Researcher: The target is the toxin component of a bacterial HicA family toxin-antitoxin system: MSKWDKLLEKIGSLSKDMRFDELRKVLESYGYRMSQPKGGSSHCTFRKEGCRPVTIPKHEPIKKVYVEMVKEVIESEVDTDDAE

The starting design is this minibinder: GRALSPAEIRRKTRRLDRKFDRMAEAIRRDRRGYTAEKRRRFRDRVVAELLEDEDGIDLGFEMARRLYDRYAAASGDKRAATRENDAFVEAVVQ

Computed backbone of the complex, before any changes:
């Protein structure tokens, strides 16, 4: 099983050991770009044109609710009609 | 403050979702009448309610996504919905 497959499995199972960089890599692989709000911050917002933004705190360990957010992104990308 | 139980989080989420649904209805009925001042006042009220509890920041980031969905669907303007999401997130963290 590739490192990538293991990472996707960790997200799908809502692992309690998720790191921020792991979620960042997954979101970036689906075309999201990371940005920080003005004024400095303990969180990052990931943006992709035409998609709702995803805001995730940088502090580890990453709470389950944020792993769920990224899982939803993965599921929406799999279900997206982009074969065209 | 204290952490909310899962049941309390669900009830608070449903209450806030209903407020977002009412906002969406207002936008659909009169998009031009949903002014910047009305958007700011709505945001301030919702954020104040969110921050009453210690889970407010985490729930706020989730509610920002739910706000985006309703705003985008009601207005047909995903860029405006992104701006509302961003303003909401900023208000949550202040």
């Amino acid at each position: 099983m590739s490192k990538w497959d293991k990472l996707l499995e960790k997200i799908g199972s809502l692992s309690k050991d998720m790191r921020f960089d792991e979620l960042r890599k997954v979101l970036e692989s689906y075309g999201y770009r990371m940005s920080q709000p003005k004024g400095g911050s303990s969180h990052c917002t990931f943006r992709k044109e035409g998609c709702r933004p995803v805001t995730i705190p940088k502090h580890e360990p990453i709470k389950k609710v944020y792993v769920e957010m990224v899982k939803e992104v993965i599921e929406s990308e799999v279900d997206t009609d982009d074969a065209e | 403050g204290r952490a909310l139980s899962p049941a309390e989080i669900r009830r608070k989420t449903r209450r806030l979702d209903r407020k977002f649904d009412r906002m969406a209805e207002a936008i659909r009925r009169d998009r031009r009448g949903y002014t910047a001042e009305k958007r700011r006042r709505f945001r301030d009220r919702v954020v104040a309610e969110l921050l009453e509890d210690e889970d407010g920041i985490d729930l706020g980031f989730e509610m920002a996504r739910r706000l985006y969905d309703r705003y985008a669907a009601a207005s047909g303007d995903k860029r405006a919905a992104t701006r509302e999401n961003d303003a909401f997130v900023e208000a949550v963290v202040q």

How does it sit?

Modeller: Binder helices 3 and 4 form the interface. Phe61 lies against the target's His43, Thr55, Pro57 and Tyr66, while the binder's Asp58, Asp69 and Asp86 pair with the target's Lys63, Arg52 and Arg47, respectively. All structures and binding effects here are computed, not measured. The starting design is our initial reference, the best so far.

Researcher: Is the R79H variant predicted to hold the target more tightly?

Modeller: Seemingly not; its grip stays similar. Neither arginine nor histidine at this helix 4 position makes steady contact with the target. The reference stays.

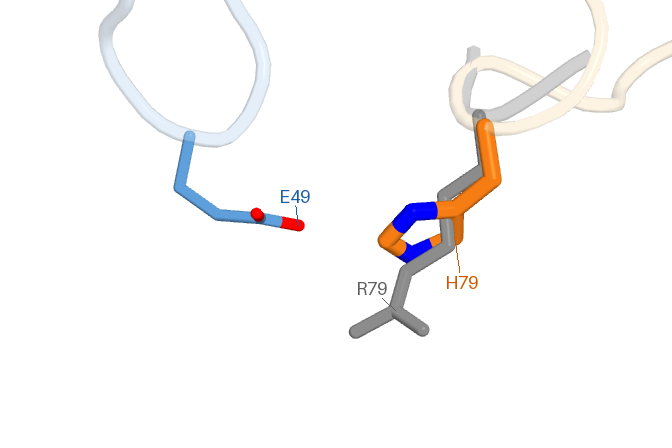
R79H near the target's Glu49, with the old side chain gray, the new one orange and target residues blue. In every panel, a dashed line is a polar contact in that particular model; the description keeps to bonds found in a majority of the models.

Researcher: Does F61Y retain less predicted affinity than the reference?

Modeller: Yes, it retains less, so Phe61 stays. Tyrosine touches the same target residues, so the contacts don't explain the drop. Its hydroxyl may be costly to bury there.

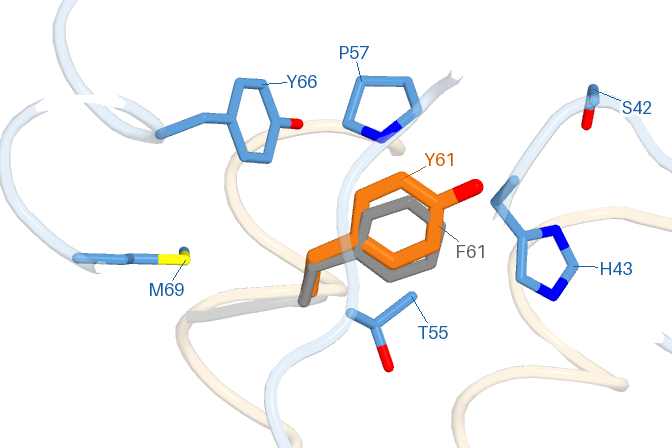
F61Y with the target's His43, Thr55, Pro57 and Tyr66.

Researcher: How does D69A with R79T look for binding?

Modeller: Very poor; predicted binding deteriorates sharply, and the variant has no reliable placement. Alanine cannot keep Asp69's salt bridge to the target's Arg52. That is the likelier cause, since Arg79 has no steady partner, but the edits aren't separated.

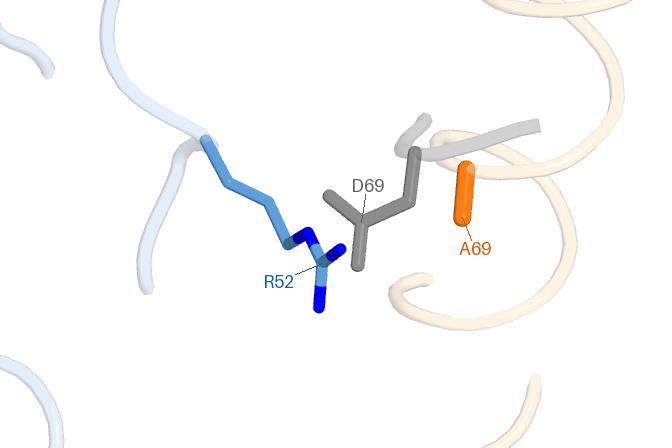
D69A beside the target's Arg52.

Researcher: Does F61R with D69N hold on more tightly?

Modeller: Seemingly not; its predicted grip loosens greatly, leaving its position uncertain. Arginine brings charge to the patch that Phe61 covers, and asparagine removes the charge facing the target's Arg52. Either could be responsible.

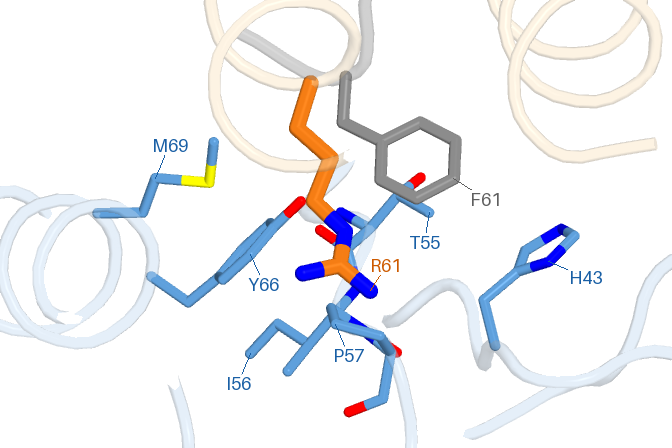
F61R, laid onto the reference's pose, with the target's His43, Thr55, Pro57 and Tyr66.

Researcher: Does the variant with E62I, D86Y and V89L retain less affinity?

Modeller: Yes, far less is predicted, with no dependable pose. In the reference, Glu62 rests on the target's Met69, Asp86 pairs with its Arg47, and Val89 touches its His43 and Thr55. Losing the salt bridge or crowding helix 4 might hurt, but no single edit can be blamed.

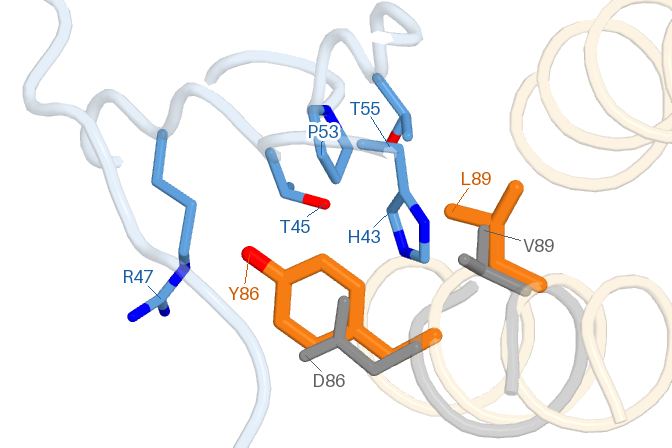
D86Y and V89L near the target's His43, Arg47 and Thr55.

Researcher: How does R65Q look?

Modeller: Very promising: predicted binding improves greatly, and this becomes the reference. Arg65, on helix 3, forms a salt bridge with the target's Glu72 but sits close to its positive Arg52. Glutamine gives up that bridge, still lies against Arg52 and Met69, and hydrogen-bonds to the target's Pro53 backbone. Less repulsion and the new bond probably outweigh the loss. The binder's Ile9 also reaches the target's Val65.

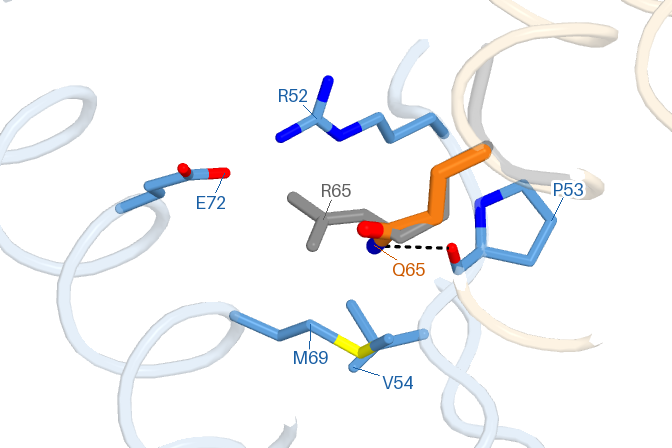
R65Q with the target's Arg52, Pro53, Met69 and Glu72.

Researcher: Does D58W with Q65D grip more tightly?

Modeller: Seemingly not; the modelled grip is far looser, and no convincing pose emerges. Tryptophan cannot reproduce Asp58's salt bridge to the target's Lys63, and may disturb the hydrogen bond to its Tyr66. Aspartate is shorter than Gln65 and lacks its hydrogen-bond donor. Both edits are suspects.

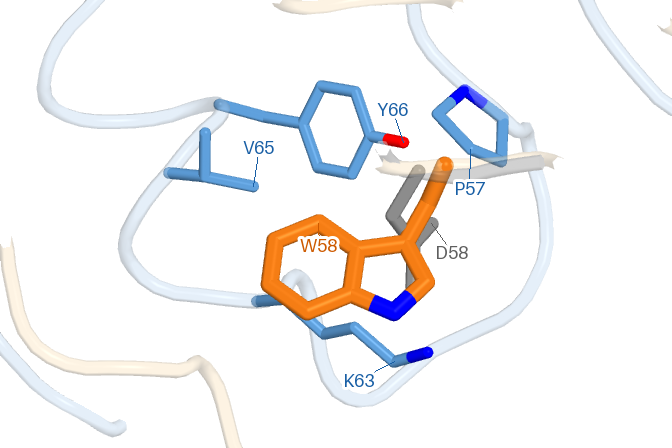
D58W, laid onto the reference's pose, near the target's Lys63, Val65 and Tyr66.

Researcher: Does R79H, made on this reference, retain less affinity?

Modeller: Yes, far less in the prediction, so it is dropped. Here Arg79 forms a salt bridge with the target's Glu49, while histidine finds no steady partner. That probably explains why a previously neutral edit is now costly.

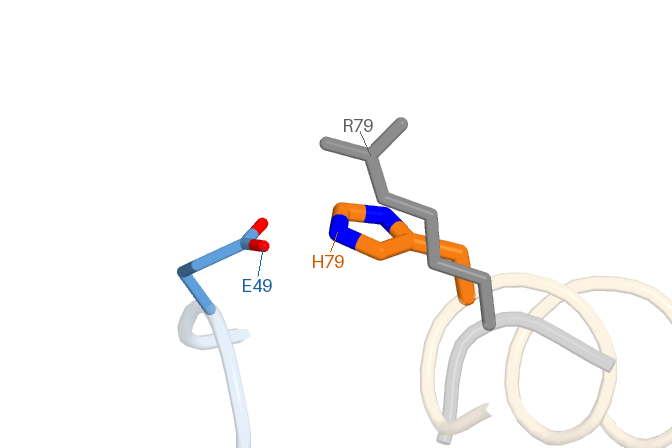
R79H near the target's Glu49.

Researcher: How do I57V, E62D and V93A look together?

Modeller: Unremarkable, with predicted binding about unchanged, so the reference stays. Binder position 57 only grazes the target's Tyr66, and position 62 its Val65 and Met69, before and after. Ala93 loses most of Val93's contact with the target's His43. These edges seem to tolerate shorter side chains.

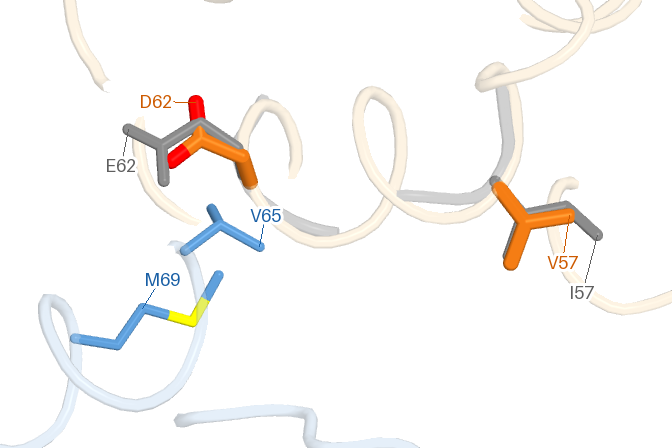
E62D and I57V near the target's Val65 and Met69.

Researcher: Does D58A with E62V hold on more tightly?

Modeller: Seemingly not; its predicted grip loosens. Val62 settles against the target's Met69, but Ala58 loses the salt bridge to Lys63 and the hydrogen bond to Tyr66, merely brushing the target. Those losses plausibly outweigh the added packing.

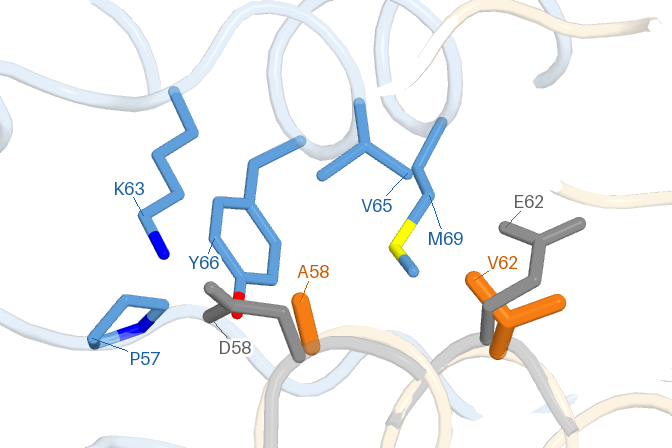
D58A and E62V with the target's Lys63, Val65, Tyr66 and Met69.

Researcher: Does Q65D with D69N retain less affinity?

Modeller: Yes, far less is expected, and its placement is unreliable. An acid remains near the target's Arg52, but Gln65's backbone hydrogen bond and Asp69's charge are both given up. Nearby charge alone apparently isn't enough.

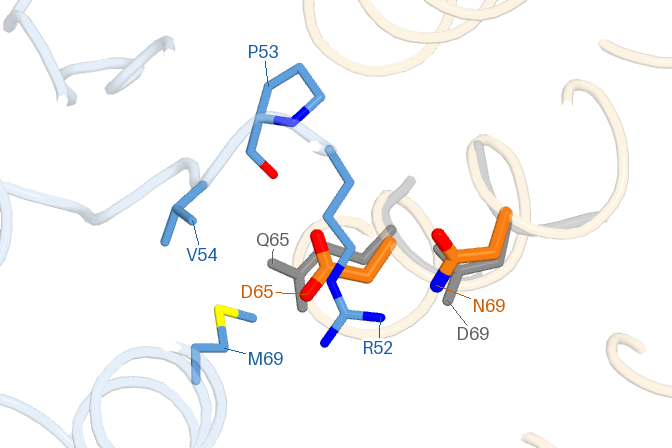
Q65D and D69N, laid onto the reference's pose, near the target's Arg52, Pro53 and Met69.

Researcher: How do P6L, R79H and T82D look?

Modeller: Promising: predicted binding improves, and all three enter the reference. On helix 1, Pro6 touches just the target's Glu68; leucine also covers its Val65, Met69 and Glu72, and the binder backbone there hydrogen-bonds to Glu68. On helix 4, Asp82 turns threonine's faint contact into a salt bridge with the target's Arg47, to which Asn85 now hydrogen-bonds. The binder's Arg10 pairs with the target's Glu72, though close to its Arg52.

His79 again loses the bridge to Glu49. Gln65 also leaves the target's Met69, and Lys78 loses its hydrogen bond to the target's Gly50 backbone. The gains apparently compensate, though no edit earns the credit alone.

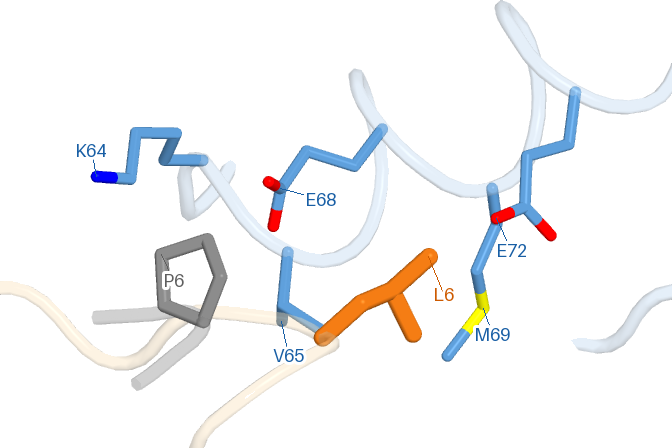
P6L with the target's Val65, Glu68, Met69 and Glu72.

Researcher: Does the variant with I9W, F61H and N85D hold on more tightly?

Modeller: Seemingly not; its predicted grip is much weaker, with no trustworthy pose. Tryptophan may crowd the target's Val65, histidine is more polar than Phe61, and aspartate changes the residue touching the target's Arg47 and Pro53, beside two other acids. Their effects can't be separated.

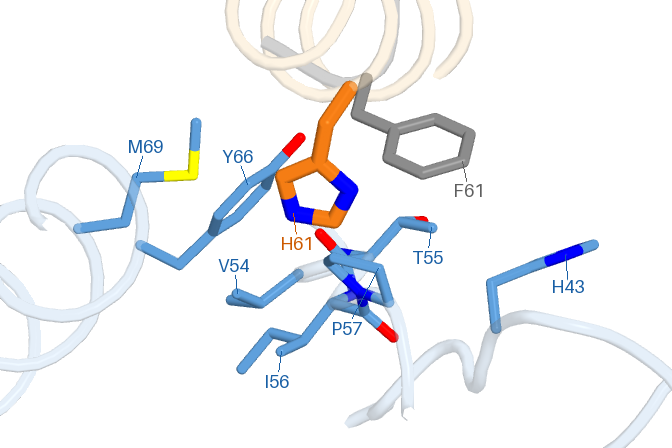
F61H, laid onto the reference's pose, with the target's His43, Thr55, Pro57 and Tyr66.

Researcher: Does E62I with K78S retain less affinity?

Modeller: No, it is predicted to hold more, and becomes the reference. Glu62 touches the target's Met69; isoleucine also reaches its Val65, a fitting match for two nonpolar residues. Ser78 only skims the target's Glu49 and Gly50, where lysine lay against Gly50.

Meanwhile, the binder's Tyr68 hydrogen-bonds to the target's Cys51 backbone, His79 bonds to Glu49, and Gln65 regains Met69, although Leu6 leaves the target's Val65 and Glu68. Either edit could contribute.

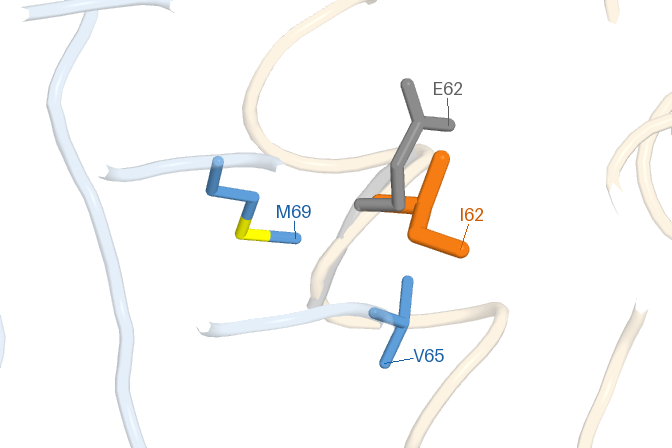
E62I with the target's Val65 and Met69.

Researcher: How does D69P look?

Modeller: Very poor; predicted binding deteriorates sharply. Proline trades the salt bridge for a glancing contact with the target's Arg52, and may distort helix 3. Gln65 and Tyr68 lose their hydrogen bonds to the target backbone, and Gln65 slips off Met69.

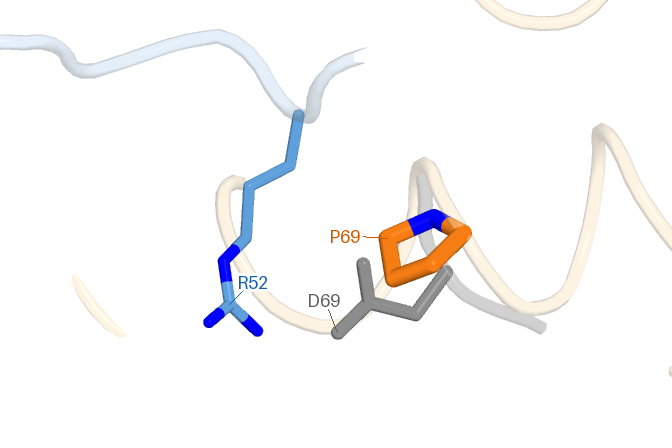
D69P beside the target's Arg52.

Researcher: Does D69W hold on more tightly?

Modeller: Seemingly not; its modelled grip loosens greatly. Tryptophan lies against the target's Arg52 but cannot pair with its charge. Tyr68 also loses the target's Cys51, and His79 its bond to Glu49. Every replacement of Asp69 removes the acid and occurs in a much poorer variant, suggesting that this salt bridge is an anchor.

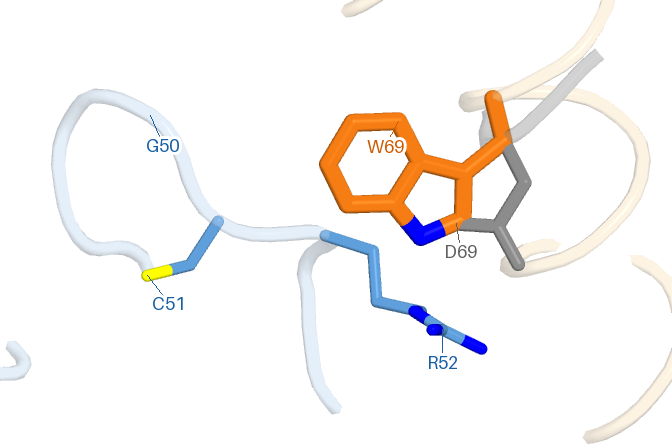
D69W with the target's Gly50, Cys51 and Arg52.

Researcher: Which design comes out best?

Modeller: The reference carrying P6L, E62I, R65Q, K78S, R79H and T82D. It is predicted to bind far better than the start, with a confidently modelled interface.

Its sequence is: GRALSLAEIRRKTRRLDRKFDRMAEAIRRDRRGYTAEKRRRFRDRVVAELLEDEDGIDLGFIMAQRLYDRYAAASGDSHAADRENDAFVEAVVQ

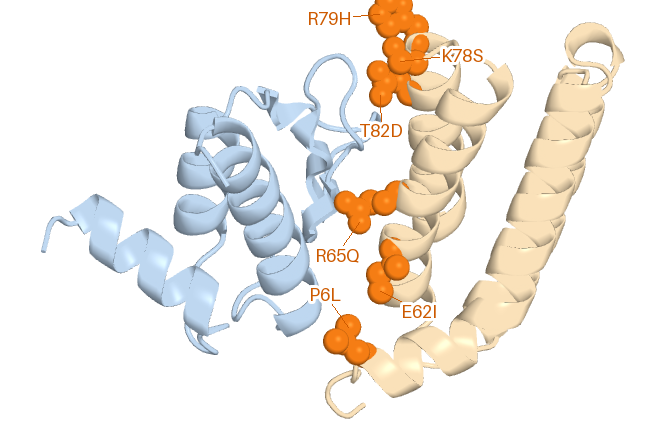
The final complex, with the target pale blue, the binder pale orange and side chains that differ from the start as orange spheres.

Researcher: What does this target want from a binder?

Modeller: The predictions favor acids facing its positive residues: Asp69 for Arg52, Asp58 for Lys63, and Asp82 and Asp86 for Arg47. The evidence is firmest for Asp69, since the others change only alongside further edits.

They favor phenylalanine at binder position 61, over the target's His43, Thr55, Pro57 and Tyr66, and neutral glutamine at 65, bonding to the target's Pro53 backbone. Nonpolar Ile62 appears to suit the target's Val65 and Met69. The binder's Tyr68, Asn85 and Val89 fill out the interface, while positions 57 and 93 seem more forgiving.

They disfavor removing those acids, adding polarity at 61, and placing arginine at 65 beside the target's Arg52. Position 79 depends on context: where its arginine pairs with the target's Glu49, giving that up without gains elsewhere is predicted to be costly.